# Shaping a Minibinder for Purine Nucleoside Phosphorylase

The target is purine nucleoside phosphorylase from Burkholderiales.

Target sequence: MIVPDWPAPVGACCSTRDGGVSPGPYASLNLGVAVGDDAVAVAENRRRFAATLGGAQPLWLRQVHGVRVVKADAAALAGPTPDADAAWTDQPGVACVVQVADCLPVLLAHPDGRGVAAAHAGWRGLAGGVLDVAVQALCNGTGADPHDLLAWLGPCIGPHTFEVGADVRDAFADDAALLRYTPRADGDPRWHADLAGLARARLQRLGLTRVHGGTWCTVSDPSRFFSYRRDGVTGRLAAAIWRRP

Starting binder: EKIKINEDDKKLLKELLKAKDKIEKQKIVTKLLPDLADDGQQEVLTEEVLEKIKEAIAEESEDGNFDDAKKVKKAKKKTKKILNDALKEKANR

All structures and binding outcomes here are computed predictions, not measurements.

## 1. D39E/Q41M

Binder D39 hydrogen-bonds to target H65, H120 and the A101 backbone, while binder Q41 hydrogen-bonds to target Y228. Once D39E/Q41M is made, the binder is predicted to grip far more tightly than the starting design, and this mutant becomes the current lead.

E39 gives up H65 but adds bonds to the target's D102 and C103 backbone. M41 rests against Y228 without a hydrogen bond. Glutamate's extra reach may suit this pocket, though the two mutations cannot be separated.

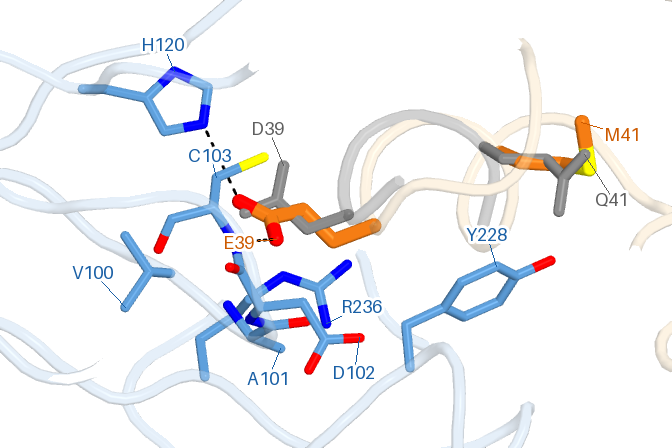
D39E/Q41M near target A101, C103, H120 and Y228, with old side chains gray, new ones orange and target residues blue. Throughout, dashed lines are the polar contacts of just the one model drawn; a bond that most other predictions lack is treated as absent in the text.

## 2. E7R/E43I

Binder E7 lies against target D186, and binder E43 touches target A34 and pairs with R236. The E7R/E43I mutant is expected to bind much less avidly than the current lead.

Both new side chains only graze their neighbors. Isoleucine cannot form the salt bridge, a plausible cost.

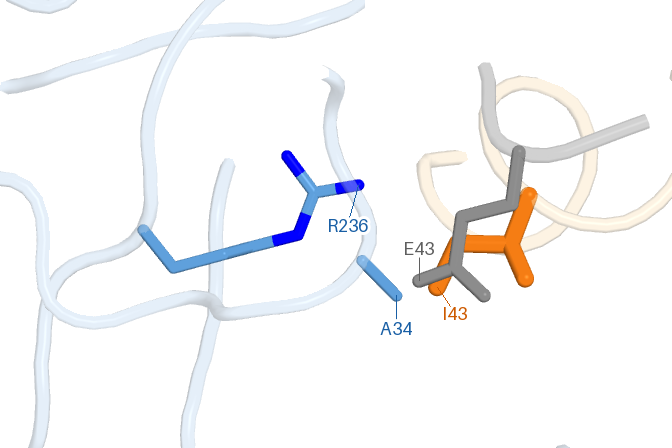
E43I beside target A34 and R236.

## 3. D8E/E39N

Binder D8 sits near the target's acidic D186 and D188, while binder E39 bonds to target H120 and the A101–C103 backbone. Swapping in D8E/E39N is expected to leave a far weaker binder.

The model finds no reliable placement for this mutant. Short, neutral asparagine may be a poor partner for a pocket that accepts carboxylates.

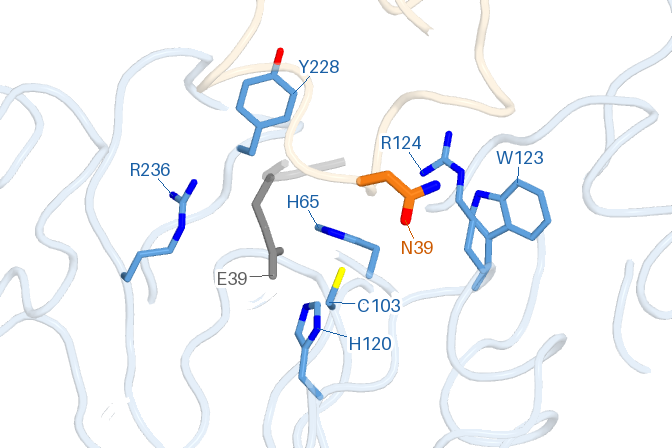
E39N laid onto the earlier design's pose, near target H65, C103, H120 and R236.

## 4. K31E/Q42P

Binder K31 contacts target R184 and R190, and binder Q42 hydrogen-bonds to target R236 and the T234 backbone. According to the structural model, K31E/Q42P sharply decreases binding.

E31 makes no lasting contact, and P42 touches only target Y228. Proline lacks glutamine's side-chain amide and may also strain its helix.

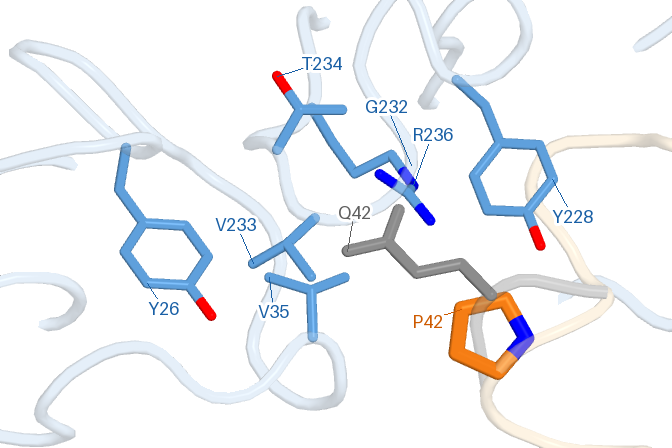
Q42P among target V35, Y228, T234 and R236.

## 5. E43Q/R93F

Binder E43 pairs with target R236, while the binder's terminal R93 skims target R62 and D83. Put simply, E43Q/R93F should make the modelled binder stick far less tightly.

F93 gains a backbone hydrogen bond to R62. Q43 still touches target A34 but loses the salt bridge. Since glutamine closely matches glutamate in shape, the missing charge is the likely problem.

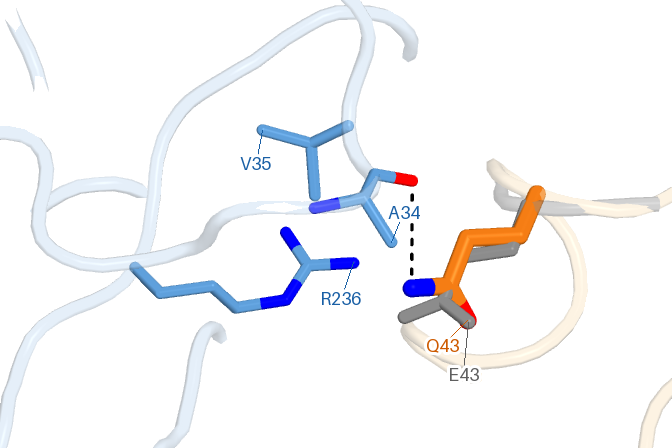
E43Q beside target A34, V35 and R236.

## 6. D8Y/I23Q

Binder D8 faces like charges on target D186 and D188, and binder I23 only brushes target D231 and V233. Once D8Y/I23Q is introduced, the predicted interaction strengthens, and this mutant becomes the current lead.

Y8 lies against target R184 and D186 and hydrogen-bonds to both, while Q23 bonds to the D231 backbone. Relieved repulsion and new polar contacts probably outweigh the loss of binder E39's bond to target D102.

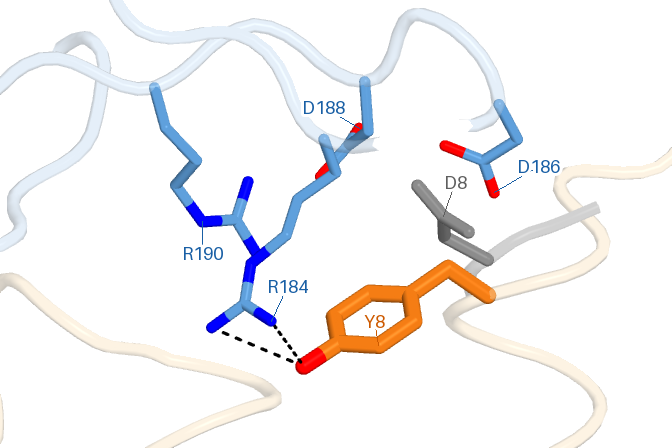
D8Y among target R184, D186, D188 and R190.

## 7. Q42I/A91E

Binder Q42 bonds to target T234 and R236, and binder A91 nestles against target V64. With Q42I/A91E made, the binder is predicted to grip far more loosely than the current lead.

I42 keeps only a contact with target Y228, and E91 hardly reaches V64. The pair seems mismatched to its surroundings, putting a hydrocarbon among polar partners and a charge beside valine.

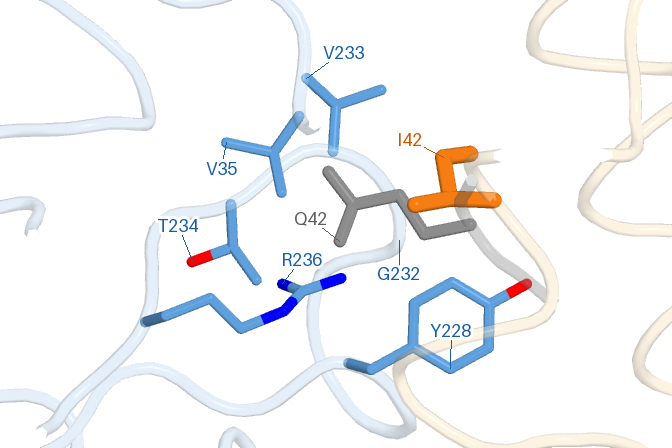
Q42I among target V35, Y228, T234 and R236.

## 8. T30I/K90Y

Binder T30 touches target R229, and binder K90 hydrogen-bonds to target R62 and the Q63 backbone. The T30I/K90Y mutant is predicted to bind more avidly, and it takes over as the current lead.

I30 spans target Y228 and R229. Y90 trades the Q63 bond for packing against R62 and target V64, while binder Q26 gains a hydrogen bond to Y228. Broader nonpolar contact at either site could explain the gain.

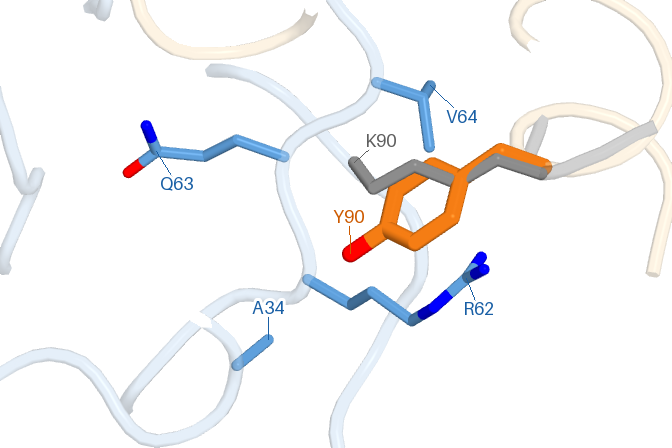
K90Y beside target R62, Q63 and V64.

## 9. M41D/Y90R

Binder M41 rests on target Y228, and binder Y90 covers target R62 and V64. Swapping in M41D/Y90R is expected to leave a much weaker binder.

D41 still meets Y228, but R90 scarcely contacts either partner. A carboxylate probably suits the aromatic ring poorly, and arginine brings like charge toward R62.

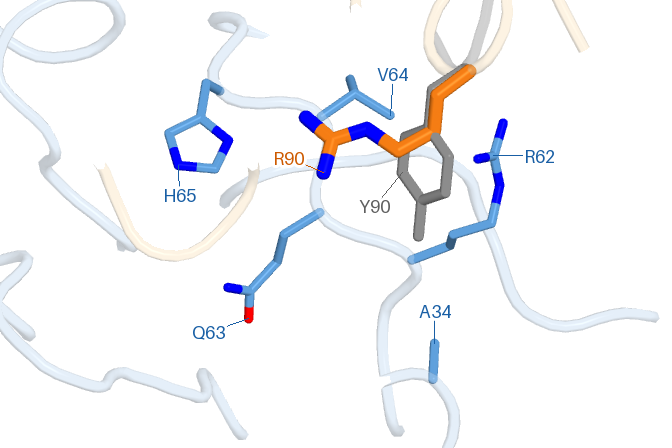
Y90R beside target R62, Q63 and V64.

## 10. E39P/A91S

Binder E39 bonds to target H120 and the C103 backbone, and binder A91 touches target V64. According to the structural model, E39P/A91S greatly decreases binding.

S91 gains a bond to the V64 backbone, but P39 loses both of glutamate's side-chain hydrogen bonds. Merely occupying the pocket appears insufficient.

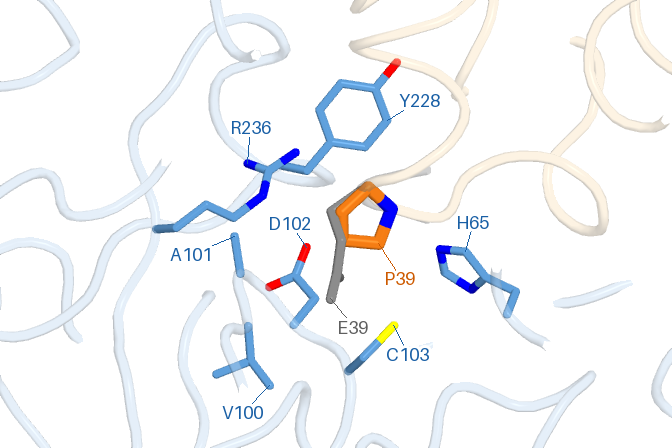
E39P near target V100, A101, C103 and R236.

## 11. D35N/K76R

Binder D35 hydrogen-bonds to the backbone of target G165–D167, and binder K76 pairs with target D188 near R190. Put simply, D35N/K76R is predicted to make the binder stick far less tightly.

No dependable binding geometry emerges. Aspartate probably caps the start of the target's helix better than neutral asparagine, despite the nearby charge of D167, though K76R may contribute.

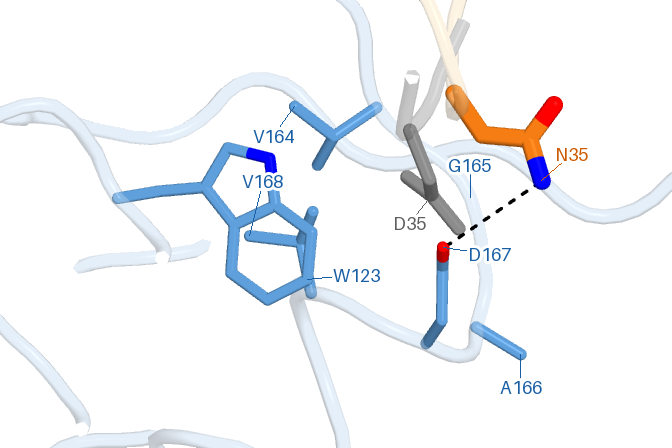
D35N beside target W123 and G165–V168.

## 12. Q42Y/K80R

Binder Q42 bonds to target T234 and R236, while binder K80 forms a salt bridge with target D167. Once Q42Y/K80R is introduced, the modelled interaction weakens markedly.

Y42 lies against target Y228 and V233 without those bonds, and R80 is almost out of contact with D167. Like proline and isoleucine, tyrosine apparently cannot replace glutamine's amide.

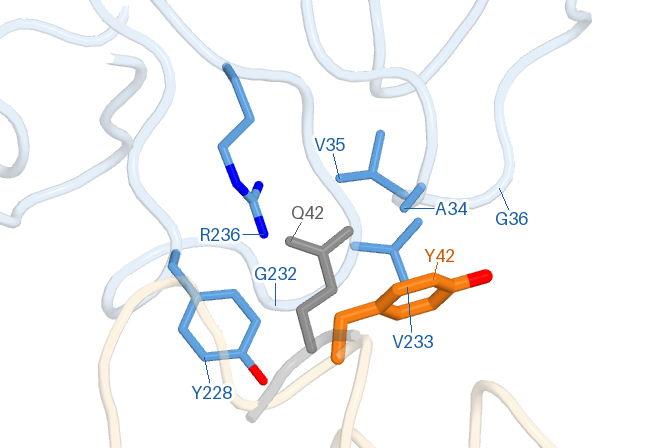
Q42Y among target V35, Y228, V233 and R236.

## 13. P34K/E39R

Binder P34 sits against target V164 and R190, and binder E39 fills the pocket by target H120. With P34K/E39R made, the binder is predicted to grip far more loosely than the current lead.

The model cannot settle on a bound arrangement. Both mutations bring positive charge toward target arginines, R190 and R236, so repulsion is plausible.

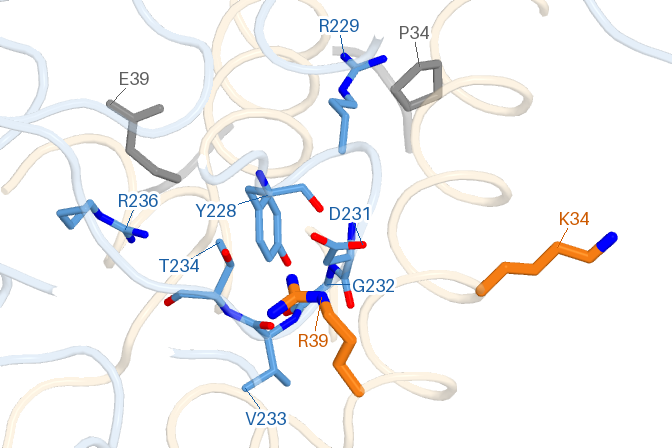
P34K/E39R laid onto the earlier design's pose, with target Y228, R229 and R236.

## 14. E7M/P34I

Binder E7 grazes target D186, while binder P34 contacts target V164, R190 and R229. The E7M/P34I mutant is expected to bind far less avidly.

M7 finds no stable partner, I34 retains only R229, and binder Y8 loses its hydrogen bonds. Proline's rigidity may hold the binder's loop in register.

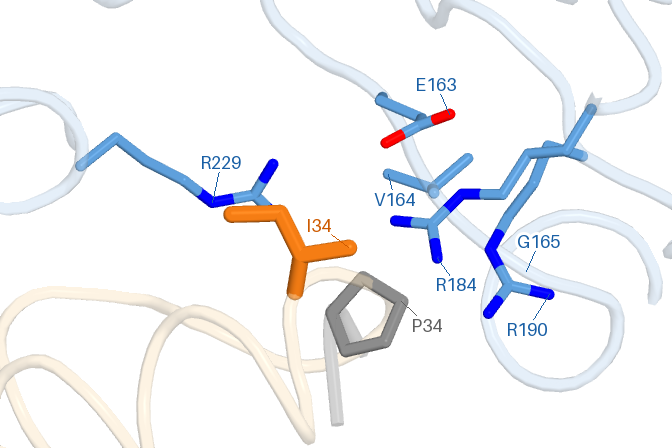
P34I among target V164, R190 and R229.

## 15. K76A/K80L

Binder K76 and K80 form salt bridges with target D188 and D167, respectively. Swapping in K76A/K80L is expected to leave a far weaker binder.

Neither replacement keeps a persistent contact, and binder Y8 again loses its bonds. These acidic sites seem to need a positive partner, although the arginine mutants suggest that charge alone may not suffice.

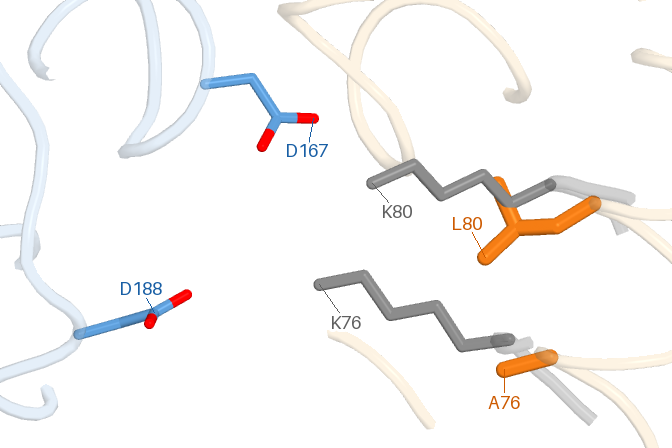
K76A/K80L opposite target D188 and D167.

## 16. N6H/Y90I

Binder N6 touches target G187 and hydrogen-bonds to D188, and binder Y90 covers target R62 and V64. According to the structural model, N6H/Y90I decreases binding.

H6 only brushes target D186, I90 keeps just a backbone bond to R62, and binder Y8 loses its bonds. Isoleucine may be too short to replace the ring, but the N6 loss could matter equally.

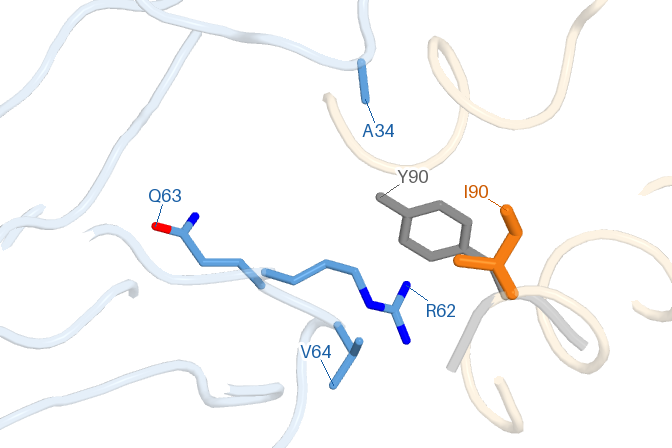
Y90I beside target R62, Q63 and V64.

## What the target asks of a binder

The best design is mutant 8, carrying D8Y/I23Q/T30I/D39E/Q41M/K90Y, and it is predicted to bind far better than the starting design.

Final binder: EKIKINEYDKKLLKELLKAKDKQEKQKIVIKLLPDLADEGMQEVLTEEVLEKIKEAIAEESEDGNFDDAKKVKKAKKKTKKILNDALKEYANR

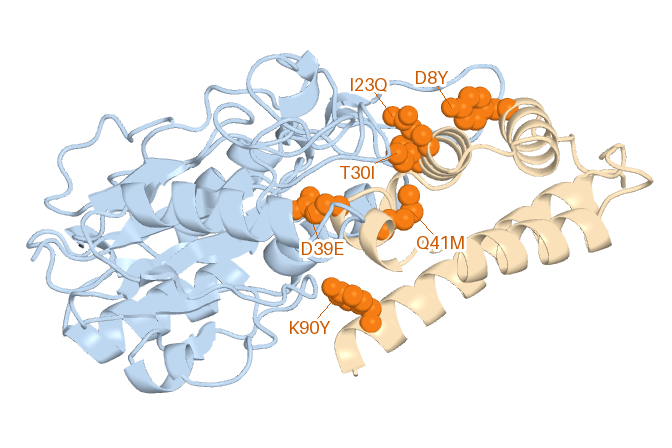
The final complex, with the target pale blue, the binder pale orange and the mutated side chains as orange spheres.

Because the mutations came in pairs, each position's role is an inference. The predictions favor a polar core on the binder: D35 capping the target helix near A166, E39 reaching target H120 and the C103 backbone, Q42 bonding to target T234 and R236, and E43 pairing with R236. Binder P34 may brace this stretch. Binder D38 also pairs with target R124, but no mutant tests it.

Around that core, the predictions favor nonpolar binder side chains at 30 and 41 against target Y228, and tyrosines at 8 and 90 against target R184 and R62. They also favor binder amides at 6 and 23 for hydrogen bonding, and lysines at 76 and 80 opposite target D188 and D167.

They disfavor neutralizing the binder's core carboxylates, replacing Q42 with side chains that lose its bonds, and placing like charges together without compensating hydrogen bonds. Even conservative swaps need caution, since this target appears to read both charge and reach.